The target was a Zn-dependent protease from Ahrensia, or possibly one domain of it.

Target sequence: MAIEDTTKDWADRFAPDITTLEGIAHLAYAALPQEFRTLTANVPIHISEFPSEDITDDLGLESPFDILGLFEGEGASGKWTPGKKSSGNKLTLFRRAILDYWCENDETLHDIITHIIINELGMHYGLSEIQIADIENALD

Starting minibinder sequence: NWRRERFRVDFLFRDYLIFMRAAARRGDFESAFRLYRDARNLLRNGRARAEAAEDDDDDADEIAALLALIRRRRRELREAVRELRRAYRRSQ

Predicted complex (target, then binder):
């Protein structure tokens, strides 16, 4: 067994930082179907450590680890989502909650971030649960 | 990939429940009950897909894990909707 190839010395590695997660989010989004990307083209994707206190209070969150991502804005339906009013649509991914989920689950960061992006944007841009599942099942 | 399906169900359910409770807290019961129905349909559809694939020996462990998650989330949803109905009655 090639243990040395799969057991890199983690003692010398830092946890994935915001820049690393931004890179993963960019790659994950670019890999999505073109129709989905066209639909959601004007949504910037940001990484933050935690939701703000305003978001935590508005959503009634017991812990800043409770959400992995949050869409803010009107989406396609014109409905306002929870949180502070913003000047446009944006998706924020929360690094600490994502890393916590990653530690507890047998999933890659790429897959976790991909799922957050598809589900948050899909939900707010009018995709049904079945359409969202179809996008996820077509990956790979 | 049944791991992706399990993550999707778990992720969407958590969001639906958070937003349902937030809507109820602000008195928006129309949205709260719509989000309840979305959560219920998510679990129902996920169960139907998993049960249709139960004969696939290659994915048996992953399908069983998804079905276990759905059972747990269905119990949680039943408790949450009872809370929502009580809050709605109090608001009348």
């Amino acid at each position: 067994m090639a243990i040395e190839d799969t057991t890199k010395d983690w003692a010398d590695r830092f946890a994935p930082d915001i820049t690393t997660l931004e890179g993963i989010a960019h790659l994950a989004y670019a890999a999505l179907p073109q129709e989905f990307r066209t639909l959601t083209a004007n949504v910037p994707i940001h990484i933050s450590e935690f939701p703000s206190e305003d978001i935590t209070d508005d959503l009634g969150l017991e812990s800043p680890f409770d959400i992995l991502g949050l869409f803010e804005g009107e989406g396609a339906s014109g409905k306002w989502t929870p949180g502070k009013k913003s000047s446009g649509n944006k998706l924020t991914l929360f690094r600490r909650a994502i890393l916590d989920y990653w530690c507890e689950n047998d999933e890659t960061l790429h897959d976790i971030i991909t799922h957050i992006i598809i589900n948050e944007l899909g939900m707010h841009y009018g995709l049904s649960e079945i359409q969202i599942a179809d996008i996820e099942n077509a990956l790979d | 990939n049944w791991r992706r399906e399990r993550f999707r169900v778990d992720f969407l359910f958590r969001d639906y429940l958070i937003f349902m409770r937030a809507a109820a807290r602000r008195g928006d019961f129309e949205s709260a009950f719509r989000l309840y129905r979305d959560a219920r349909n998510l679990l129902r559809n996920g169960r139907a897909r998993a049960e249709a694939a139960e004969d696939d020996d290659d994915d048996a462990d992953e399908i069983a894990a998804l079905l276990a998650l759905i059972r747990r989330r269905r119990r949680e949803l039943r408790e949450a909707v009872r809370e929502l109905r009580r809050a709605y009655r109090r608001s009348q």

Nothing was assayed; every structure and every effect on binding came from a model's predictions.

Predicted affinity for F7P: about level with the baseline, which stayed the starting design. Phe7, in the binder's first helix, had rested against the target's Tyr101, Ile112 and His115. Proline kept His115 and reached Glu107, while binder Asp10 moved against Tyr101 and binder Arg4 lost its salt bridge to target Asp111. Proline usually strains a helix, but may have cost little this close to the helix's start.

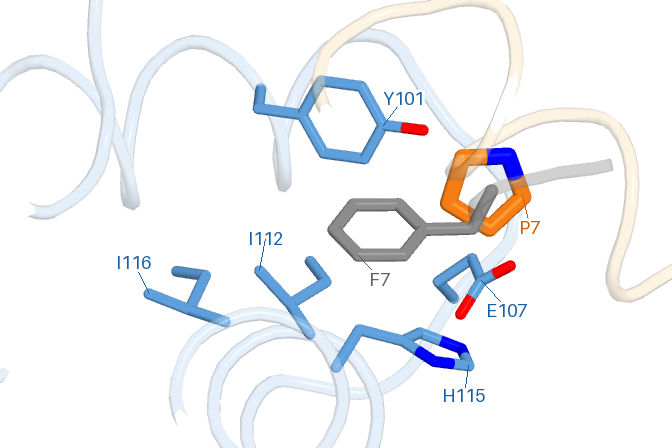
F7P near target Tyr101, Glu107, Ile112 and His115, with the old side chain gray, the new one orange and target residues blue. Each close-up shows one of several predicted models, with close polar atoms joined by dashes; the text follows the consensus of the predictions, so the two can differ.

The takeaway for R4H was that predicted binding held steady, and the swap was not kept. Arg4, also in the first helix, had formed salt bridges with the target's Asp111 and Asp140. The shorter, mostly neutral histidine gave these up but still lay against target His115. Binder Arg8 also lost its salt bridge to target Glu136. These charge pairs seemed dispensable, perhaps because water competes well for surface charges.

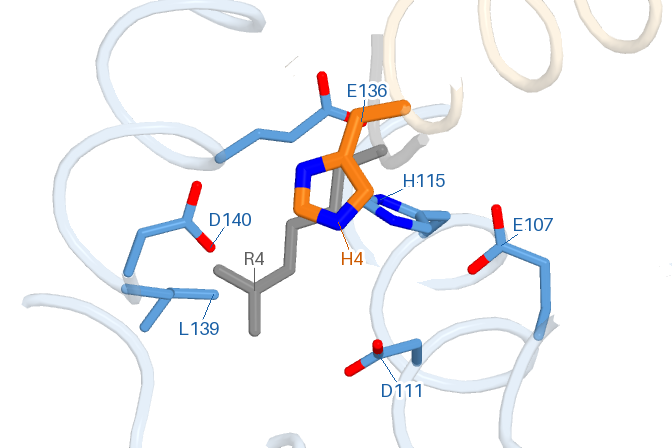
R4H with target Asp111, His115 and Asp140.

When F7R+R8K+D15E went into the binder, predicted affinity fell, and the baseline stood. In the first helix, Phe7 had covered a largely nonpolar target patch, Arg8 had paired with target Glu129 and Glu136, and Asp15 had sat near the like charge of target Glu120. The mutant could not be placed reliably on the target, so its contacts were unknown. Putting a charge on the nonpolar patch might have hurt, but no single swap could be blamed.

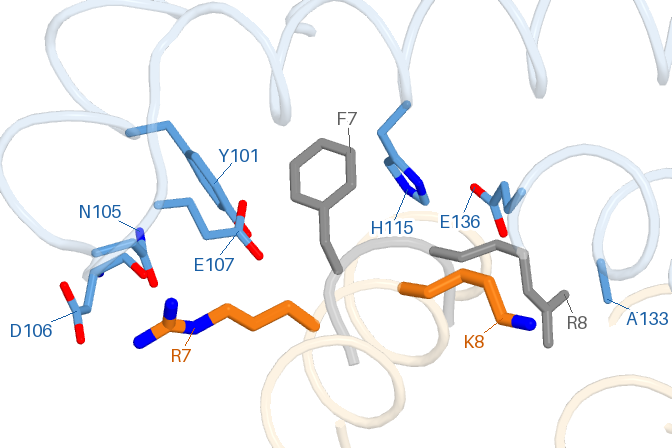
The F7R and R8K swaps near target Tyr101, His115, Ala133 and Glu136.

With F19E installed, the design was predicted to be a far weaker binder and was dropped. Phe19, further along the first helix, had nestled against the target's Leu59 and Leu70. The model found no trustworthy arrangement for the glutamate mutant. Leucines cannot compensate a carboxylate for the water it sheds on burial, so the swap probably removed a hydrophobic anchor and added a penalty in its place.

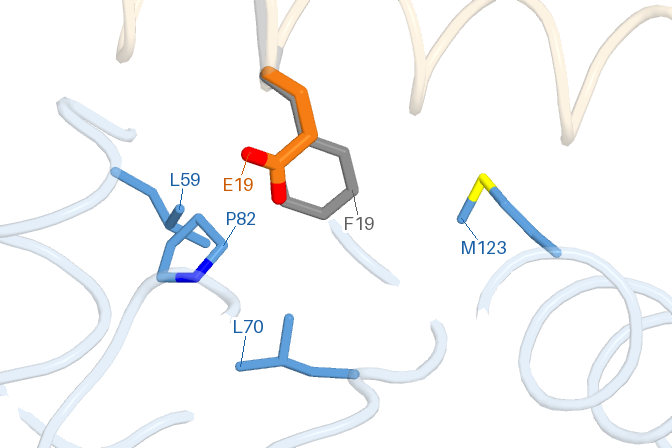
F19E laid onto the earlier design's pose, with target Leu59, Leu70, Pro82 and Met123.

A22F left expected binding essentially untouched and was not adopted. Ala22, late in the first helix, had touched only Leu59 on the target. Phenylalanine reached Asp58, Trp80 and Pro82 as well. Binder Arg4 and Arg25 gained hydrogen bonds to the target backbone at Glu136 and Asp58 respectively, while Arg4 lost target Asp111. There appeared to be room for a ring here, but the extra contact brought no clear predicted benefit.

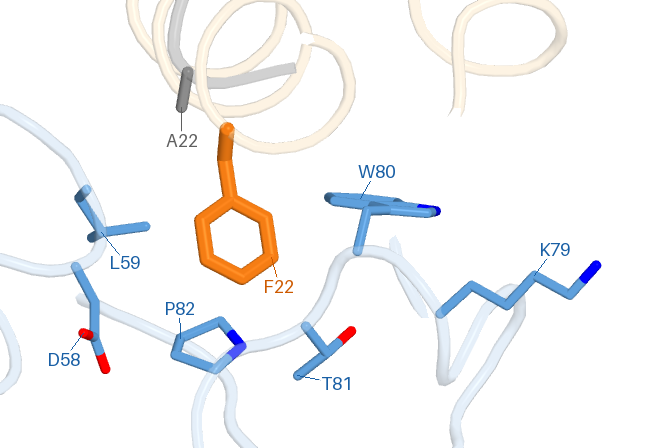
A22F beside target Asp58, Leu59, Trp80 and Pro82.

The verdict on L35F was improved predicted binding, and the mutant became the baseline. Position 35 lay in the binder's second helix, where neither leucine nor phenylalanine touched the target consistently. Elsewhere, binder Arg25 gained a hydrogen bond to the backbone of target Asp58, while binder Arg4 and Arg8 lost salt bridges to target Asp111 and Glu136. The contacts did not explain the gain; the ring may have helped the binder's helices settle together.

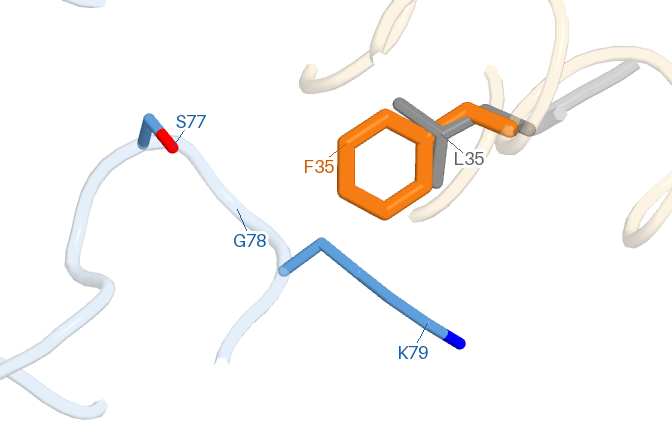
L35F with target Ser77, Gly78 and Lys79.

Predicted affinity for R14Q: a decline from the baseline, so arginine stayed. From the first helix, Arg14 had only grazed the target's Asp66, Leu68 and Tyr101, and glutamine brushed Asp66 alone. Binder Arg8 regained its salt bridge to target Glu136, and binder Ser31 met target Trp80, yet these did not compensate. Arginine's reach and positive charge may have suited this acidic target even without tight contact.

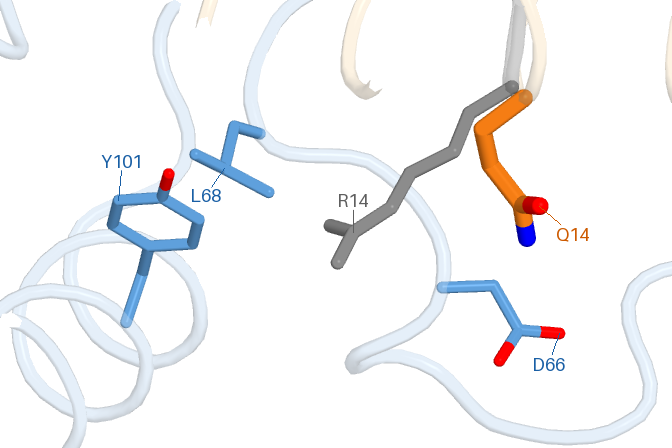
R14Q near target Asp66, Leu68 and Tyr101.

For F35S, the takeaway was that modelled binding deteriorated, and Phe35 was retained. Like the phenylalanine it replaced in the second helix, serine had no lasting contact with the target, so the interface offered no direct explanation. Serine is small, polar and a poor helix former, and it plausibly removed whatever structural support the ring had supplied.

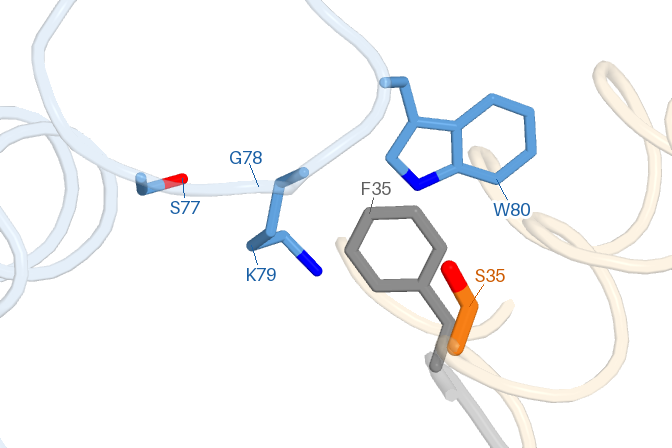
F35S with target Ser77, Gly78, Lys79 and Trp80.

Putting R26K into the binder left predicted affinity about where it was, and the baseline did not change. Arg26, at the far end of the first helix, had been in only marginal contact with target Asp58. Lysine made a salt bridge to it and leaned on target Trp80, while binder Arg8 stopped packing against target Glu136. Both side chains are long and positive, which may be why they served about equally.

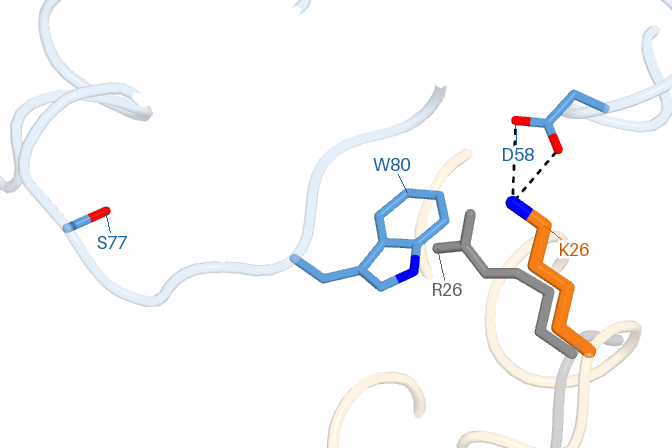
R26K beside target Asp58 and Trp80.

Carrying F19T, the design was predicted to be an inferior binder and was set aside. In the baseline, binder Phe19 lay against the target's Leu59, Leu70 and Met123. The mutant docked differently, with Thr19 hydrogen-bonding to target Arg96. Threonine is uncharged, but probably too small and polar to fill the hydrophobic site. Together with the glutamate result, this suggested that the ring helped fix where the binder sat.

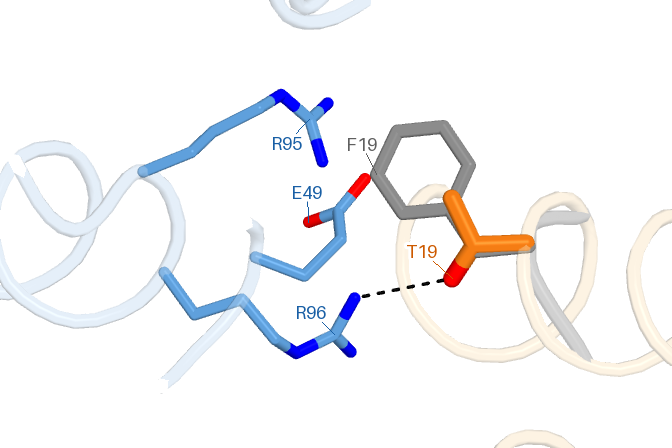
F19T near target Glu49, Arg95 and Arg96, with the old binder laid onto the new pose.

F11Y+F19Y+F35I left expected binding about the same, and the combination was not carried forward. Binder Tyr11, in the middle of the first helix, kept phenylalanine's packing on target Ile116, Asn119 and Glu120 and added a hydrogen bond to Glu120. Binder Tyr19 held target Leu70 and Met123 but traded Leu59 for His124. Ile35 stayed clear of the target, while binder Ile18 gained contact with target Ile67. The level result could have hidden opposing effects.

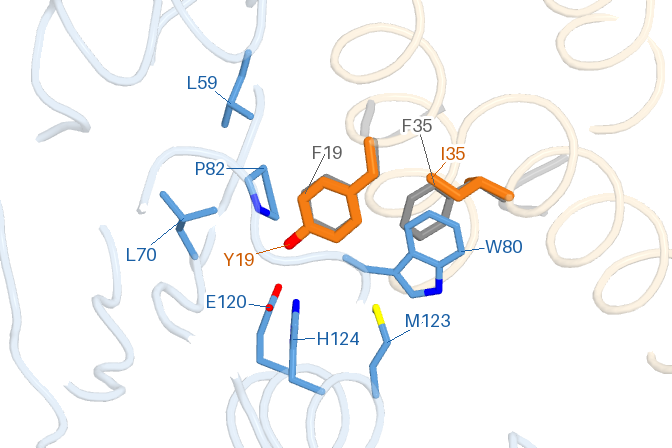
The F19Y and F35I swaps with target Leu59, Leu70, Trp80, Met123 and His124.

The verdict on F35I alone was reduced predicted binding, so Phe35 remained. Neither side chain engaged the target steadily, but binder Asp15 and Phe19 both lost their packing on target Met123, hinting at an indirect effect on the first helix. Since leucine, serine and isoleucine all fared worse than phenylalanine, hydrophobicity alone seemed insufficient. The result also suggested that the tyrosines, singly or together, had offset a loss in the preceding mutant.

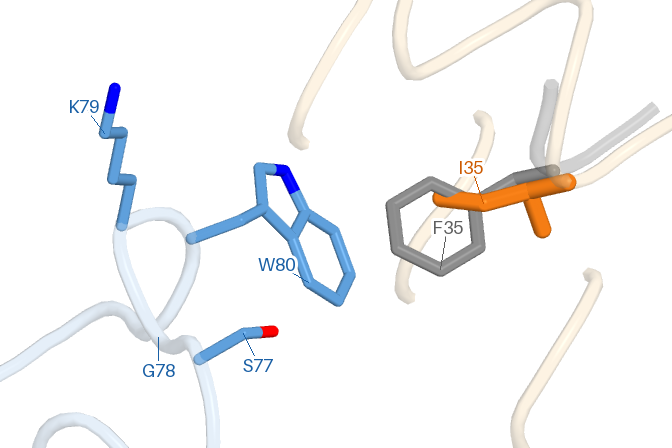
F35I with target Ser77, Gly78, Lys79 and Trp80.

Predicted affinity for D15Q: an improvement, making this the new baseline. Binder Asp15 had lain against target Met123 with its negative charge close to target Glu120. Glutamine hydrogen-bonded to Glu120 and to the backbone of Gly69, in a target strand. Binder Phe7 picked up target Leu68, and binder Arg8 lost packing on target Glu136. A neutral amide probably helped by turning repulsion into hydrogen bonding, which the glutamate in the earlier combination would not have offered.

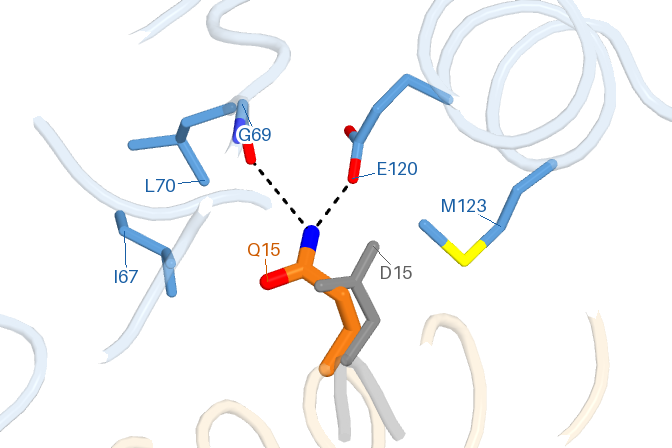
D15Q with target Gly69, Glu120 and Met123.

The takeaway for N1Y was weaker predicted binding, and the swap was discarded. Asn1, in the loop at the binder's N-terminus, had scarcely reached target Asn137, whereas tyrosine packed against it. Binder Arg8 gained packing on target Glu129, but binder Phe7 and Leu12 lost target Ile112 and Asn119 respectively. The new contact at the tip may have come at the expense of the helix's fit further along.

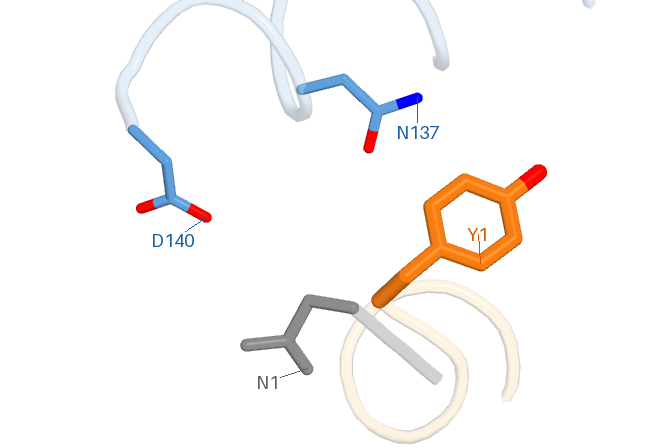
N1Y near target Asn137 and Asp140.

When F11Y went in by itself, predicted affinity rose, and the mutant became the baseline. Tyrosine preserved binder Phe11's packing on target Ile116, Asn119 and Glu120, and added hydrogen bonds to Glu120 and the Gly69 backbone. Elsewhere, binder Arg8 met target Glu129, binder Phe7 lost target Leu68, and binder Arg25 moved its hydrogen bond from the target backbone at Leu59 to Asp57. The site seemed to suit a ring with a polar tip, consistent with Tyr11 having helped in the earlier combination.

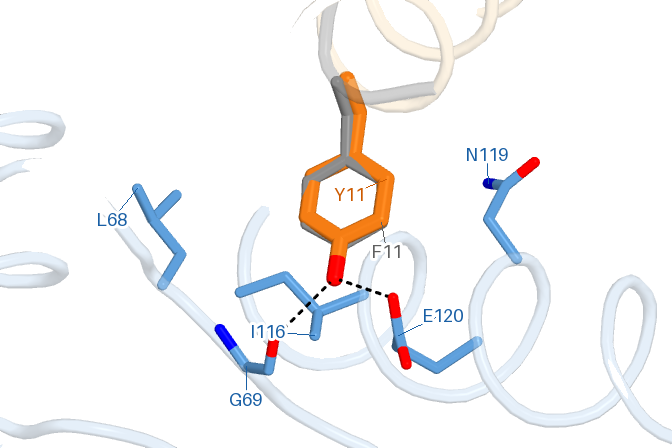
F11Y with target Gly69, Ile116, Asn119 and Glu120.

With Y11Q installed, the design was expected to be a poorer binder, and Tyr11 was kept. Glutamine only skimmed the target's Leu68, Tyr101 and Asn119, forfeiting tyrosine's packing and hydrogen bonds. Binder Arg4 regained target Asp111 and binder Phe7 regained target Leu68, but binder Arg8 lost packing on target Asn119 and Glu129. The amide that had suited position 15 apparently lacked the reach and flat surface needed here.

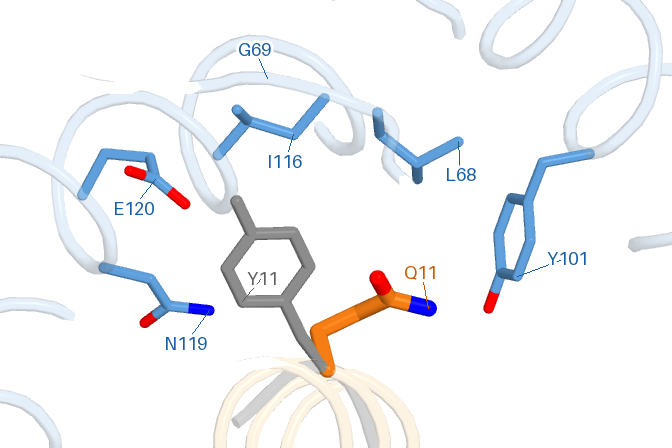
Y11Q with target Leu68, Gly69, Tyr101, Ile116, Asn119 and Glu120.

R3K+D10E+R75P improved expected binding, and all three swaps entered the baseline. Binder Lys3 kept arginine's salt bridge and backbone hydrogen bond with target Asp106 but lost the salt bridge to Glu107. Binder Glu10 gave up aspartate's faint contact with target Tyr101, and position 75, in the third helix, had no steady target contact before or after. Binder Arg8 gained target Ala133 and a salt bridge to Glu136, though binder Glu5 came near the like charge of target Glu129. The contacts gave no clear explanation, and no swap could be credited alone.

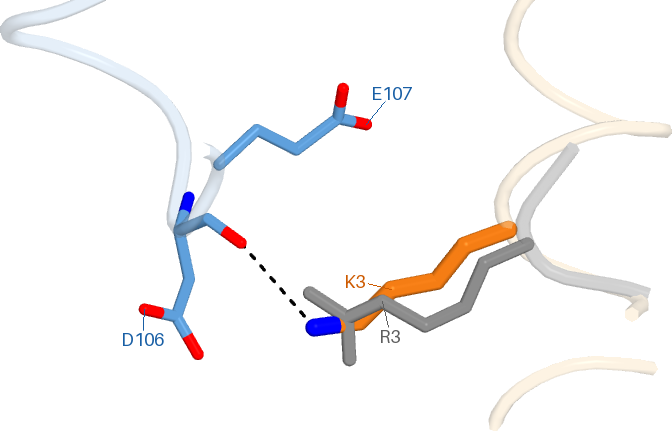
The R3K swap beside target Asp106 and Glu107.

The verdict on R26K, tried on this newer baseline, was essentially unchanged predicted binding, so arginine stayed. Binder Arg26 now formed a salt bridge with target Asp58, rested on Trp80 and hydrogen-bonded to the backbone of Thr81 and Gly83. Lysine retained only the salt bridge. As before, either positive side chain served, suggesting that arginine's additional contacts with this target loop added little.

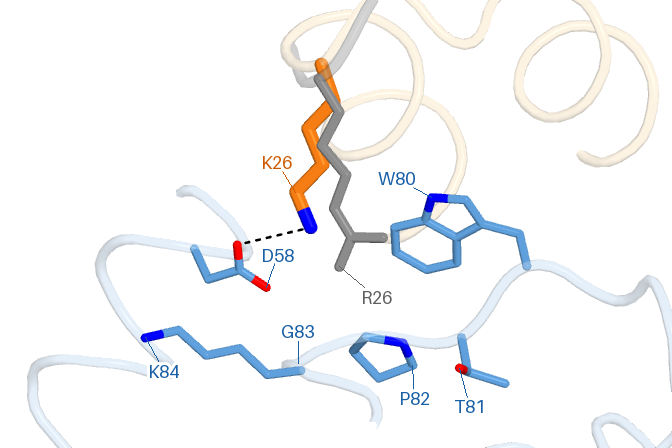
R26K with target Asp58, Trp80, Thr81 and Gly83.

The best design carried R3K+D10E+F11Y+D15Q+L35F+R75P. It was predicted to bind far better than the starting design, with a confidently modelled interface.

Final sequence: NWKRERFRVEYLFRQYLIFMRAAARRGDFESAFRFYRDARNLLRNGRARAEAAEDDDDDADEIAALLALIRRRRPELREAVRELRRAYRRSQ

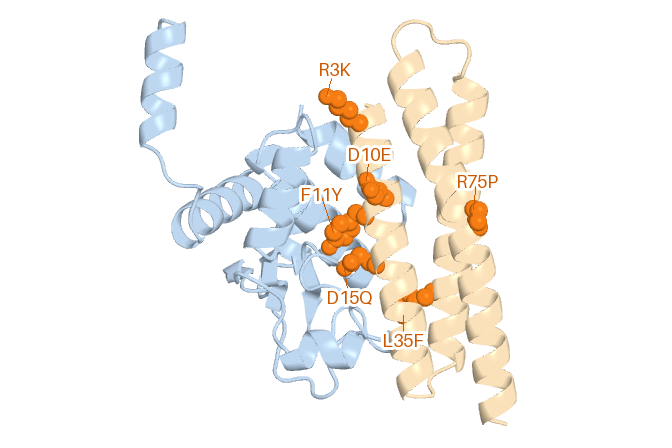
The whole final complex, with the target pale blue, the binder pale orange and the side chains that differ from the start as orange spheres.

The predictions favored a binder whose first helix carried the interface, chiefly through positions 11, 15 and 19. Position 11 did best with tyrosine, its ring against target Ile116 and Asn119 and its hydroxyl within reach of Glu120 and the Gly69 backbone. Position 15 preferred neutral glutamine, bonding to the same polar partners. Position 19 called for a large aromatic side chain against target Leu59, Leu70 and Met123. In the second helix, phenylalanine was favored at position 35; it touched target Trp80 in the final model, although its benefit appeared before any steady contact did.

Around this core, the models favored keeping positive side chains toward the acidic target surface: arginine at 14 near Asp66, and arginine or lysine at 26 near Asp58. Binder Lys3 and Arg8 paired with target acids too, but neither was tested alone. Positions 4, 7 and 22 tolerated the single swaps tried. The predictions argued against a charged or small polar residue at 19, glutamine at 11 or 14, aspartate at 15 beside target Glu120, a smaller nonaromatic side chain at 35, and tyrosine at the N-terminus.